Redesigning a nanobody against ribonuclease VapC

The target is ribonuclease VapC from an unclassified Candidatus Micrarchaeota archaeon.

Target sequence: MDYVDANIIIYAFLDEGAKSEACKRLLTDADLVTSSLSLDEVAYKLFKKVSPAFASTALKILLSSPRLAIVPFQHEHFSVFTELVESGIYPRDAVHAATALKSNCKFIYSEDGDFDRLSIPRKTPW

Starting nanobody, numbered sequentially along the chain: QVQLVETGGGLVQPGGSLRLSCTASGFTGILFFETWYRQAPGKQRELVAVITSFDDITNYTDSVRGRFTISRDNTKNMVYLQMNSLKPEDTAVYYCNVDMSKSWGQGTQVTVSS

The predicted pose of the binder on its target:
């Protein structure tokens, strides 16, 4: 399974063009993991850019998807998270990284090059 | 540019049924989700139902859950809203959308009254 960060999900819901199309295909075809933090990030962006009602609908879609495993951030993630923060990774990125590592993900789908410092390779859907 | 055409509205008595249809065209690539909204006079447009393109996962606003069913036909690029047990509170202009397109159709009027 591969990890998907919040911005990839946001591209599928909000944007148009080749990046958005690739993100839609990824979410439609692949079995993915993400953090419960990603739902907060997606909801915040959609709340501001569109509406509270649309943000709520997007959350319900994501929670209902059989292809997207939403992993709650739990006590077991915090030791890895703490090490990542100490190494200089921004805390929000460290939540995603710790979740991907503890979930044994093969790749991280993200546009954020900060993830290139991890042992898990990063790629984009495009 | 996305073009949306809603049909199937009309006048019905309380307890009646209607089936709305939406034809979407002018989009490129795959669709991720399709939606129905409604707008009553003097109110903001509100979400009614959503269906995802991948596994046909549906969700509904609470006021219509159990009475309305959203569905789609991928081969025809059509989305439907089956509305049963209609109430006067369901009176509105109904709009479809695909992937939060900035384009809107003219909508279809649904009126529920005795």

However plausible they look, the structures and binding effects below are computed, not measured.

The first mutant, with methionine in place of Phe54 and leucine in place of Asp99, is predicted to bind far worse than the starting parent sequence. The nanobody's Phe54, in CDR2, rests on target Thr28 and Ser65, while Asp99, in CDR3, forms a salt bridge with target Lys24. Leucine cannot supply that charge, a plausible cost, but the mutant has no reliable modelled pose to confirm it.

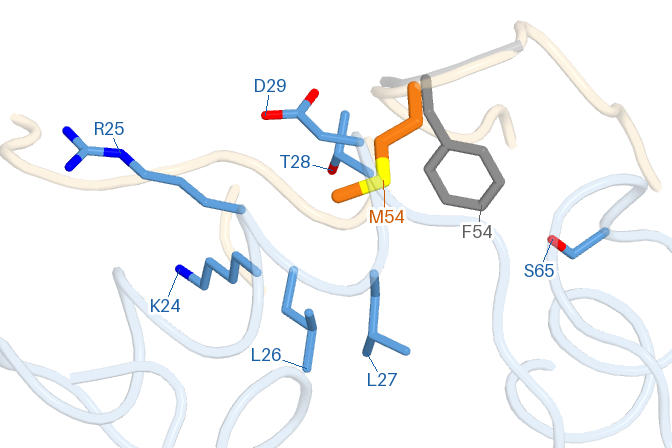
Methionine in place of Phe54, overlaid on the parent pose near target Thr28 and Ser65, with the old side chain gray, the new one orange and target residues blue. In every panel, a dashed line is a polar contact in that particular model; the discussion ignores those that don't recur across predictions.

Arginine in place of Phe32, together with valine in place of Thr52, is predicted to diminish binding sharply. Phe32, in CDR1, lies against target Ala12, Phe13, Lys24 and Leu27, and Thr52, in CDR2, meets target Ile61. The mutant's placement is uncertain, but a positive charge probably suits a greasy patch bordered by lysine poorly.

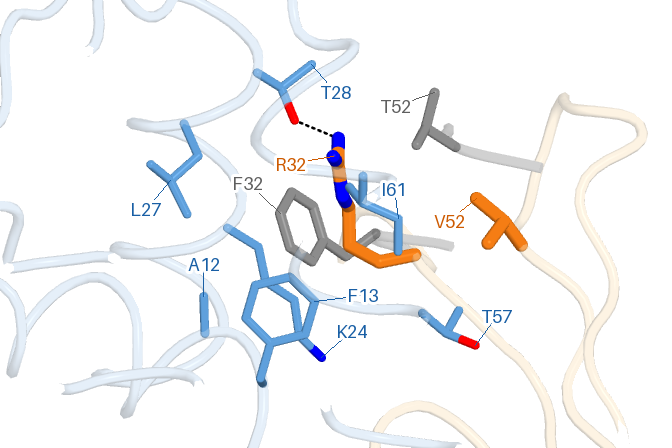
Arginine in place of Phe32 and valine in place of Thr52, with target Phe13, Leu27 and Ile61.

Histidine in place of Phe32 and leucine in place of Ile57 are computed to be highly unfavorable, again leaving no dependable pose. Histidine keeps a ring but is smaller and more polar, so it may cover the same patch less well. Reshaping Ile57, which touches target Ser64 from CDR2, could also contribute.

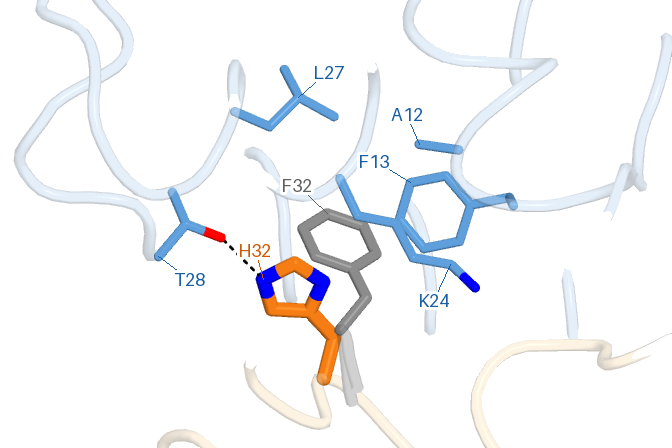
Histidine in place of Phe32, with target Ala12, Phe13, Lys24 and Leu27.

With histidine in place of the nanobody's Thr28 and leucine in place of its Phe54, predicted binding is essentially unchanged, and the parent sequence stays. Position 28, in CDR1, only grazes target Glu21 with either residue. Leu54 packs against target Leu27 and Thr28 instead of Thr28 and Ser65, and nanobody Ser53 gains a hydrogen bond to target Thr28. An aromatic ring seems dispensable at position 54.

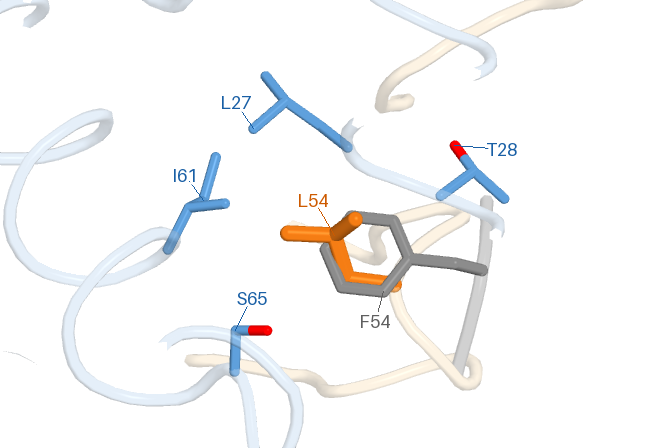
Leucine in place of Phe54, with target Leu27, Thr28 and Ser65.

A mutant with leucine in place of Ile30 and alanine in place of Asp55 is predicted to bind worse. In CDR1, Ile30 packs against target Lys24 and Arg25 and makes a backbone hydrogen bond to Glu21. In CDR2, Asp55 touches target Pro66 and pairs with Arg67. Alanine gives up that salt bridge, though without a trustworthy pose the cause remains open.

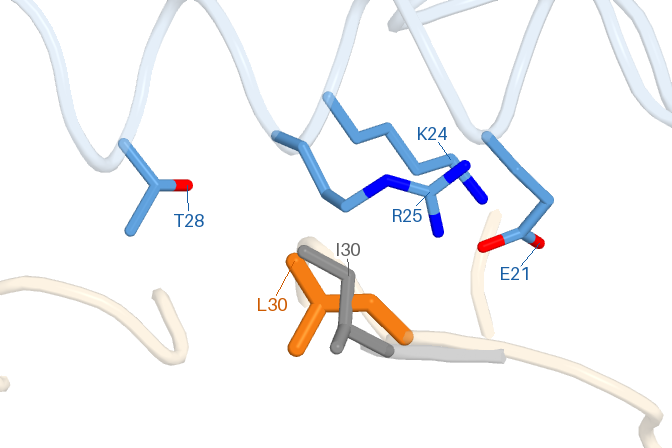
Leucine in place of Ile30, with target Glu21, Lys24 and Arg25.

Tyrosine in place of Phe33, along with asparagine in place of Met100, is predicted to boost binding, and both join the parent sequence. Tyr33, in CDR1, keeps the old ring's packing against target Phe13 and Phe54 and adds a hydrogen bond to the Phe13 backbone. In CDR3, Met100 leans on target Phe54, whereas Asn100 merely brushes target Phe13, Leu14 and Val50. The added hydroxyl is an appealing explanation, although neither mutation is tested alone.

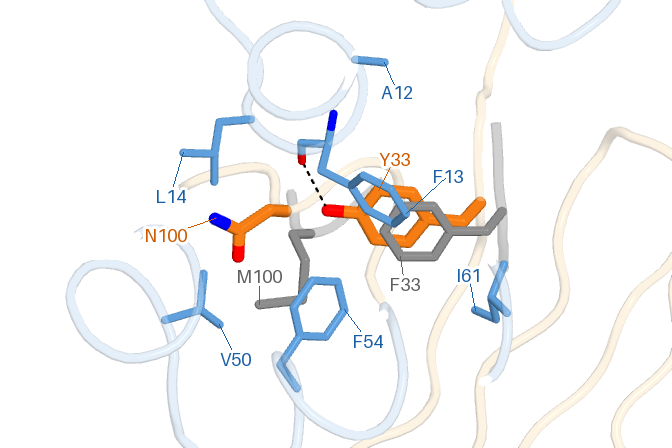
Tyrosine in place of Phe33 and asparagine in place of Met100, with target Phe13, Leu14, Val50 and Phe54.

Arginine in place of Gly29 and aspartate in place of Ile57 give a mutant that is predicted to bind much worse and has no clear pose. Gly29, in CDR1, sits at the fringe of target Glu21 and Arg25, and Ile57 now packs against target Ile61, Ser64 and Ser65. Aspartate may sacrifice that packing, while arginine removes glycine's backbone freedom.

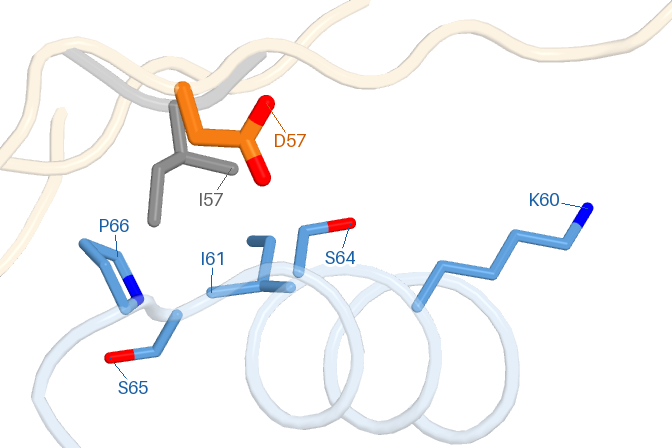
Aspartate in place of Ile57, overlaid on the parent pose near target Ile61, Ser64 and Ser65.

Glycine in place of Asp55, combined with tyrosine in place of Asn100, is computed to be very unfavorable. Gly55 loses the contacts with target Pro66 and Arg67, and Tyr100 trades light touches on target Phe13, Leu14 and Val50 for packing against Val50. The lost salt bridge may matter in this pose, or the ring may be too bulky.

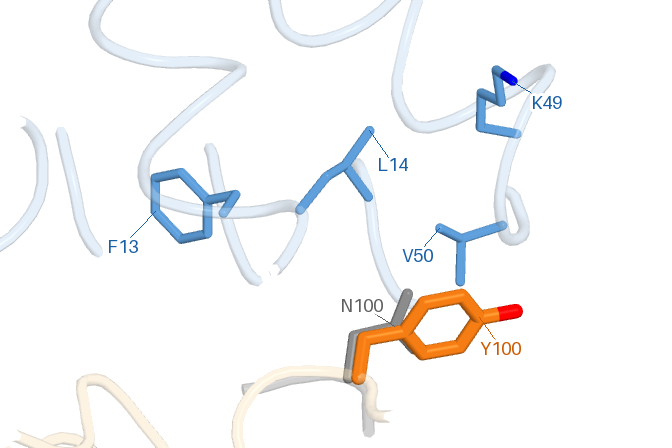
Tyrosine in place of Asn100, with target Phe13, Leu14 and Val50.

Threonine in place of Ser53 and aspartate in place of Phe54 are predicted to boost binding, making this mutant the parent sequence. Neither new CDR2 residue touches the target consistently, and position 54 gives up its packing on target Thr28. Instead, the nanobody shifts. Its Ile30 gains a backbone hydrogen bond to target Lys24, and its Asn59 settles against target Ala53, bonding to that backbone. Meanwhile its Phe32, Leu47 and Val50 lose contact with target Ala12, Thr57 and Ile61, respectively. The benefit seems to come indirectly, through the new pose.

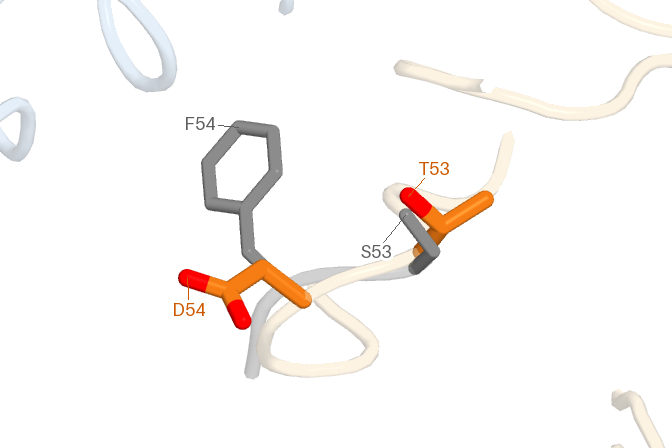
Threonine in place of Ser53 and aspartate in place of Phe54, with the earlier nanobody overlaid on the new pose and no target residue near enough to draw.

Tryptophan in place of Tyr33, paired with leucine in place of Asn100, is predicted to diminish binding greatly, and the pose becomes uncertain. In the current parent sequence, Asn100 nestles against target Phe13, Leu14 and Asp15, with hydrogen bonds to the Asp15 backbone and Ser20. A leucine side chain cannot form such bonds, and tryptophan lacks the hydroxyl that Tyr33 offers the target Phe13 backbone.

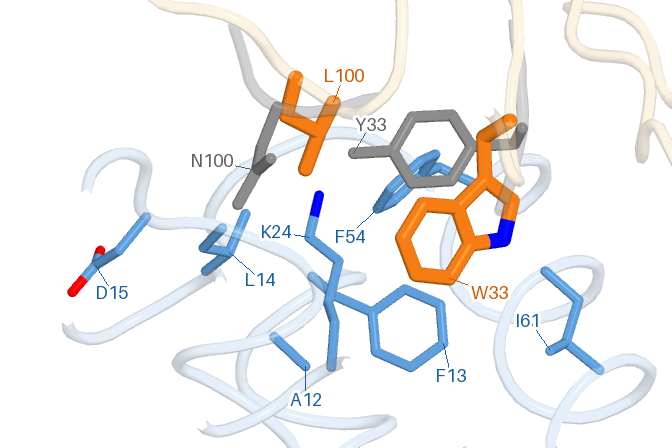
Tryptophan in place of Tyr33 and leucine in place of Asn100, overlaid on the parent pose near target Phe13, Leu14, Asp15 and Phe54.

With asparagine in place of Gly29 and methionine in place of Thr52, the nanobody is predicted to bind far worse. Asn29 makes fuller contact with target Glu21, and Met52 still meets target Ile61, but the pose moves. Nanobody Phe32, Val50 and Asp54 pick up packing, while Asn59 loses its hold on target Ala53 and Asn100 leaves target Leu14. The larger side chains may displace the nanobody from a better arrangement.

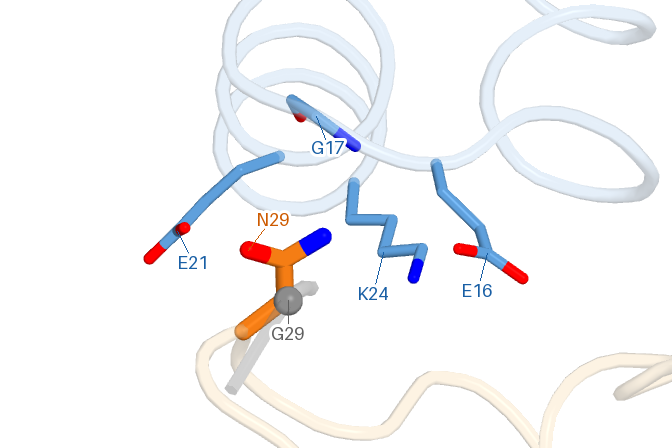
Asparagine in place of Gly29 near target Glu21, with the earlier nanobody overlaid on the new pose.

Isoleucine in place of Thr52 and valine in place of Asn59 are computed to be strongly unfavorable. Isoleucine might seem a natural partner for target Ile61, but it is bulkier than threonine, and valine lacks the amide with which Asn59 can bond to the target Ala53 backbone. No reliable pose emerges to distinguish these explanations.

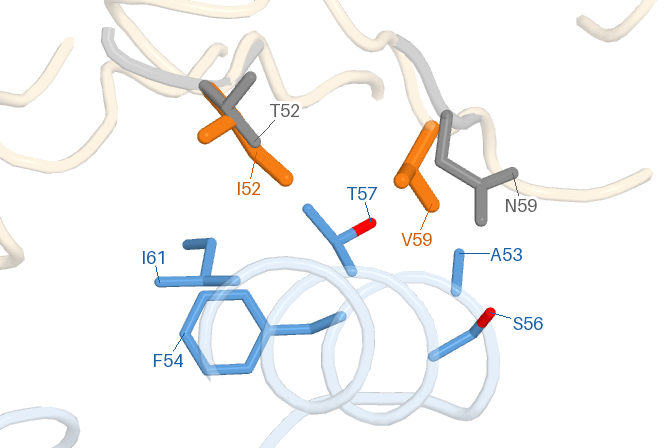
Isoleucine in place of Thr52 and valine in place of Asn59, overlaid on the parent pose near target Ala53 and Ile61.

Leucine in place of Ile30, this time with lysine in place of Asn100, is predicted to diminish binding severely. Leu30 preserves the backbone hydrogen bonds to target Glu21 and Lys24 and the packing on Lys24 and Arg25, even adding some on Glu21. Lys100 keeps only a contact with target Leu14, losing the bonds to Asp15 and Ser20. That points toward position 100 as the likelier cause.

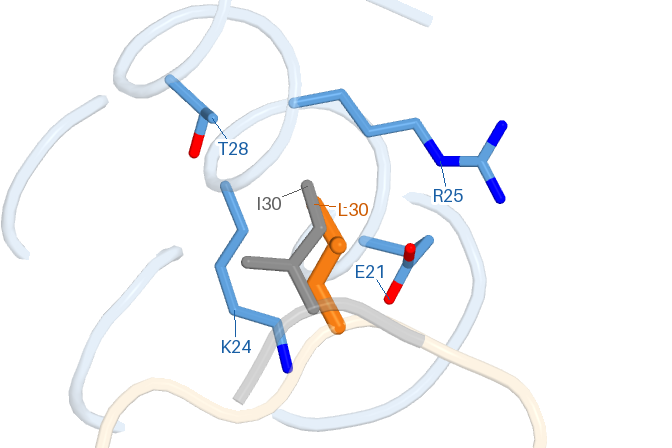
Leucine in place of Ile30, with target Glu21, Lys24 and Arg25.

A mutant with tryptophan in place of Phe32 and glycine in place of Asp55 is predicted to bind better and becomes the parent sequence. Trp32 keeps the packing against target Phe13, Lys24 and Leu27 and regains Ala12, suggesting that the larger ring fills this patch more completely. Asp55 by now only skims target Ser64, so glycine, which makes no lasting contact, has no salt bridge to forfeit as it did earlier.

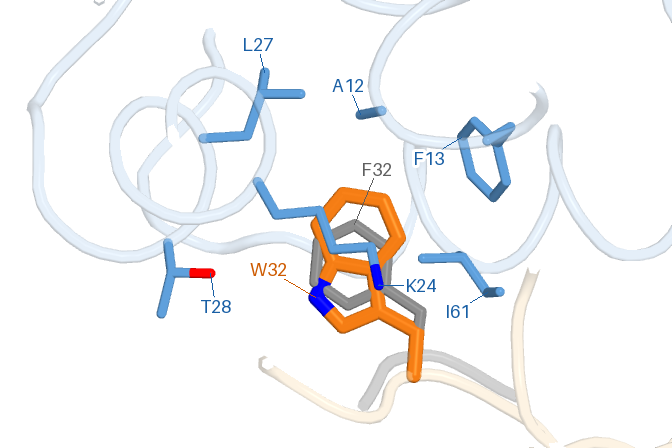
Tryptophan in place of Phe32, with target Ala12, Phe13, Lys24 and Leu27.

Leucine in place of Trp32, together with glycine in place of Ser101, is predicted to diminish binding. Leu32 reaches target Phe13 and Lys24 but no longer Ala12 or Leu27, so being hydrophobic is probably not enough here. Position 101, in CDR3, hardly meets target Glu16 either way, though neighboring Asn100 loses its packing on target Asp15.

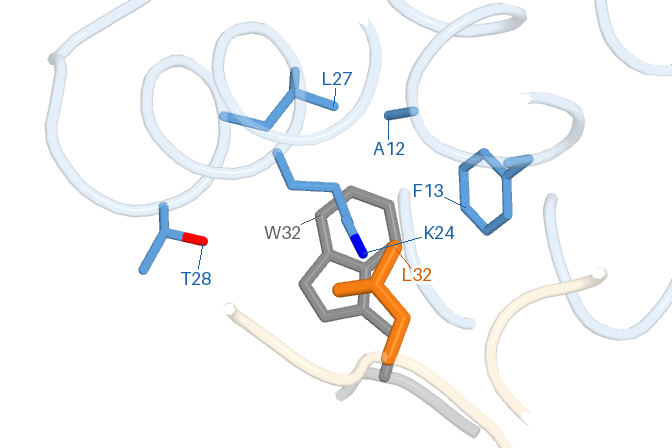
Leucine in place of Trp32, with target Ala12, Phe13, Lys24 and Leu27.

Isoleucine in place of Gly29 and leucine in place of Asn100 are computed to be unfavorable. Ile29 packs against target Glu21 and Leu100 against target Phe54, but the hydrogen bonds from position 100 to target Ala12, Asp15 and Ser20 disappear. Nanobody Ile30 loses its bond to Glu21 and its packing on Lys24, which Asp99 now leans on, and framework Leu47 leaves target Phe54. The new packing apparently fails to repay these losses.

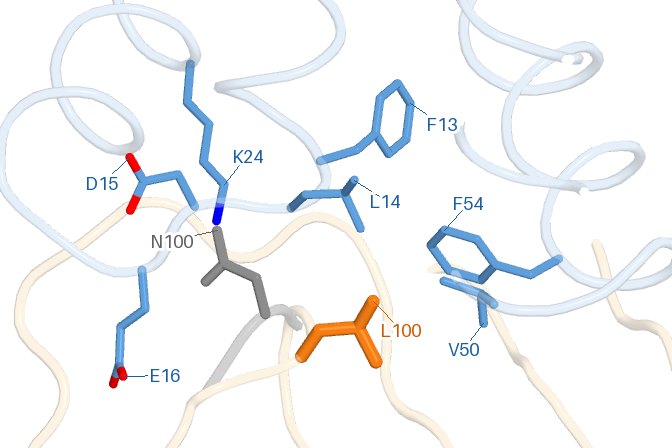
Leucine in place of Asn100, with target Phe13, Asp15 and Phe54.

With arginine in place of Ile30 and leucine in place of Ile57, the mutant is predicted to bind much worse. Arg30 finds target Thr28 and a salt bridge with Asp29, but abandons Glu21, Lys24 and Arg25. Leu57 keeps target Lys60 and loses Ile61, and nanobody Asn100 no longer packs on target Asp15. A new charge pair seems a poor exchange for backbone bonds and close packing.

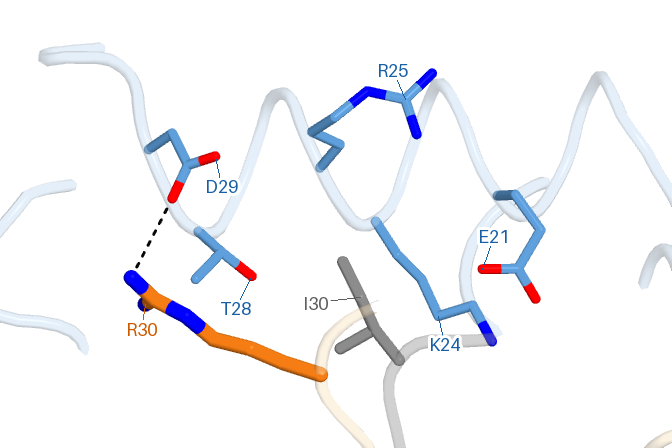
Arginine in place of Ile30, with target Glu21, Lys24, Arg25, Thr28 and Asp29.

The best design overall carries Trp32, Tyr33, Thr53, Asp54, Gly55 and Asn100. It is predicted to bind far better than the starting nanobody, and its interface is modelled with confidence.

Final sequence: QVQLVETGGGLVQPGGSLRLSCTASGFTGILWYETWYRQAPGKQRELVAVITTDGDITNYTDSVRGRFTISRDNTKNMVYLQMNSLKPEDTAVYYCNVDNSKSWGQGTQVTVSS

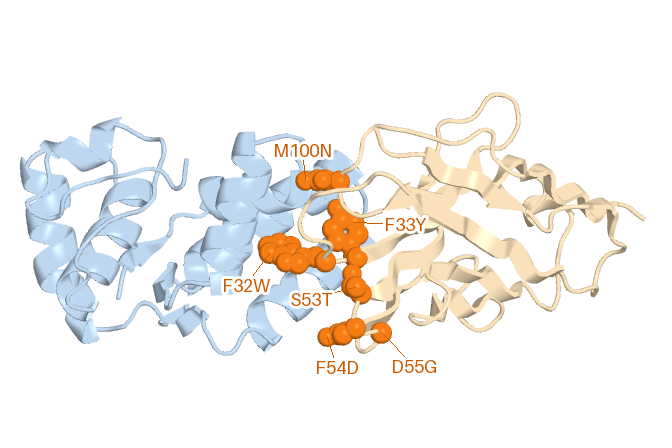
The whole final complex, with the target pale blue, the nanobody pale orange and the side chains that differ from the start as orange spheres.

Because mutations come in pairs, preferences at single positions are inferences. In CDR1, the predictions favor a large aromatic residue at 32 to cover target Ala12, Phe13, Lys24 and Leu27, and tyrosine at 33 to pack on target Phe54 while bonding to the Phe13 backbone. Isoleucine suits position 30, lying along target Lys24 and Arg25 with backbone bonds to Glu21 and Lys24.

In CDR3, they favor a compact polar asparagine at 100, bonded to target Ala12, Asp15 and Ser20, and an acidic residue at 99 opposite target Lys24, while Lys102 holds target Glu16 through packing and a backbone bond. In CDR2, Val50, Thr52 and Ile57 pack along target Thr57, Lys60 and Ile61, and Asn59 bonds to the target Ala53 backbone, with framework Leu47 resting on target Phe54. Positions 53 to 55 need no steady contact and may matter mainly by setting the pose.

The predictions argue against smaller or charged residues at 32, arginine at 30, larger residues at Gly29 or Thr52, and replacing Ile57 or the hydrogen-bonding asparagines at 59 and 100.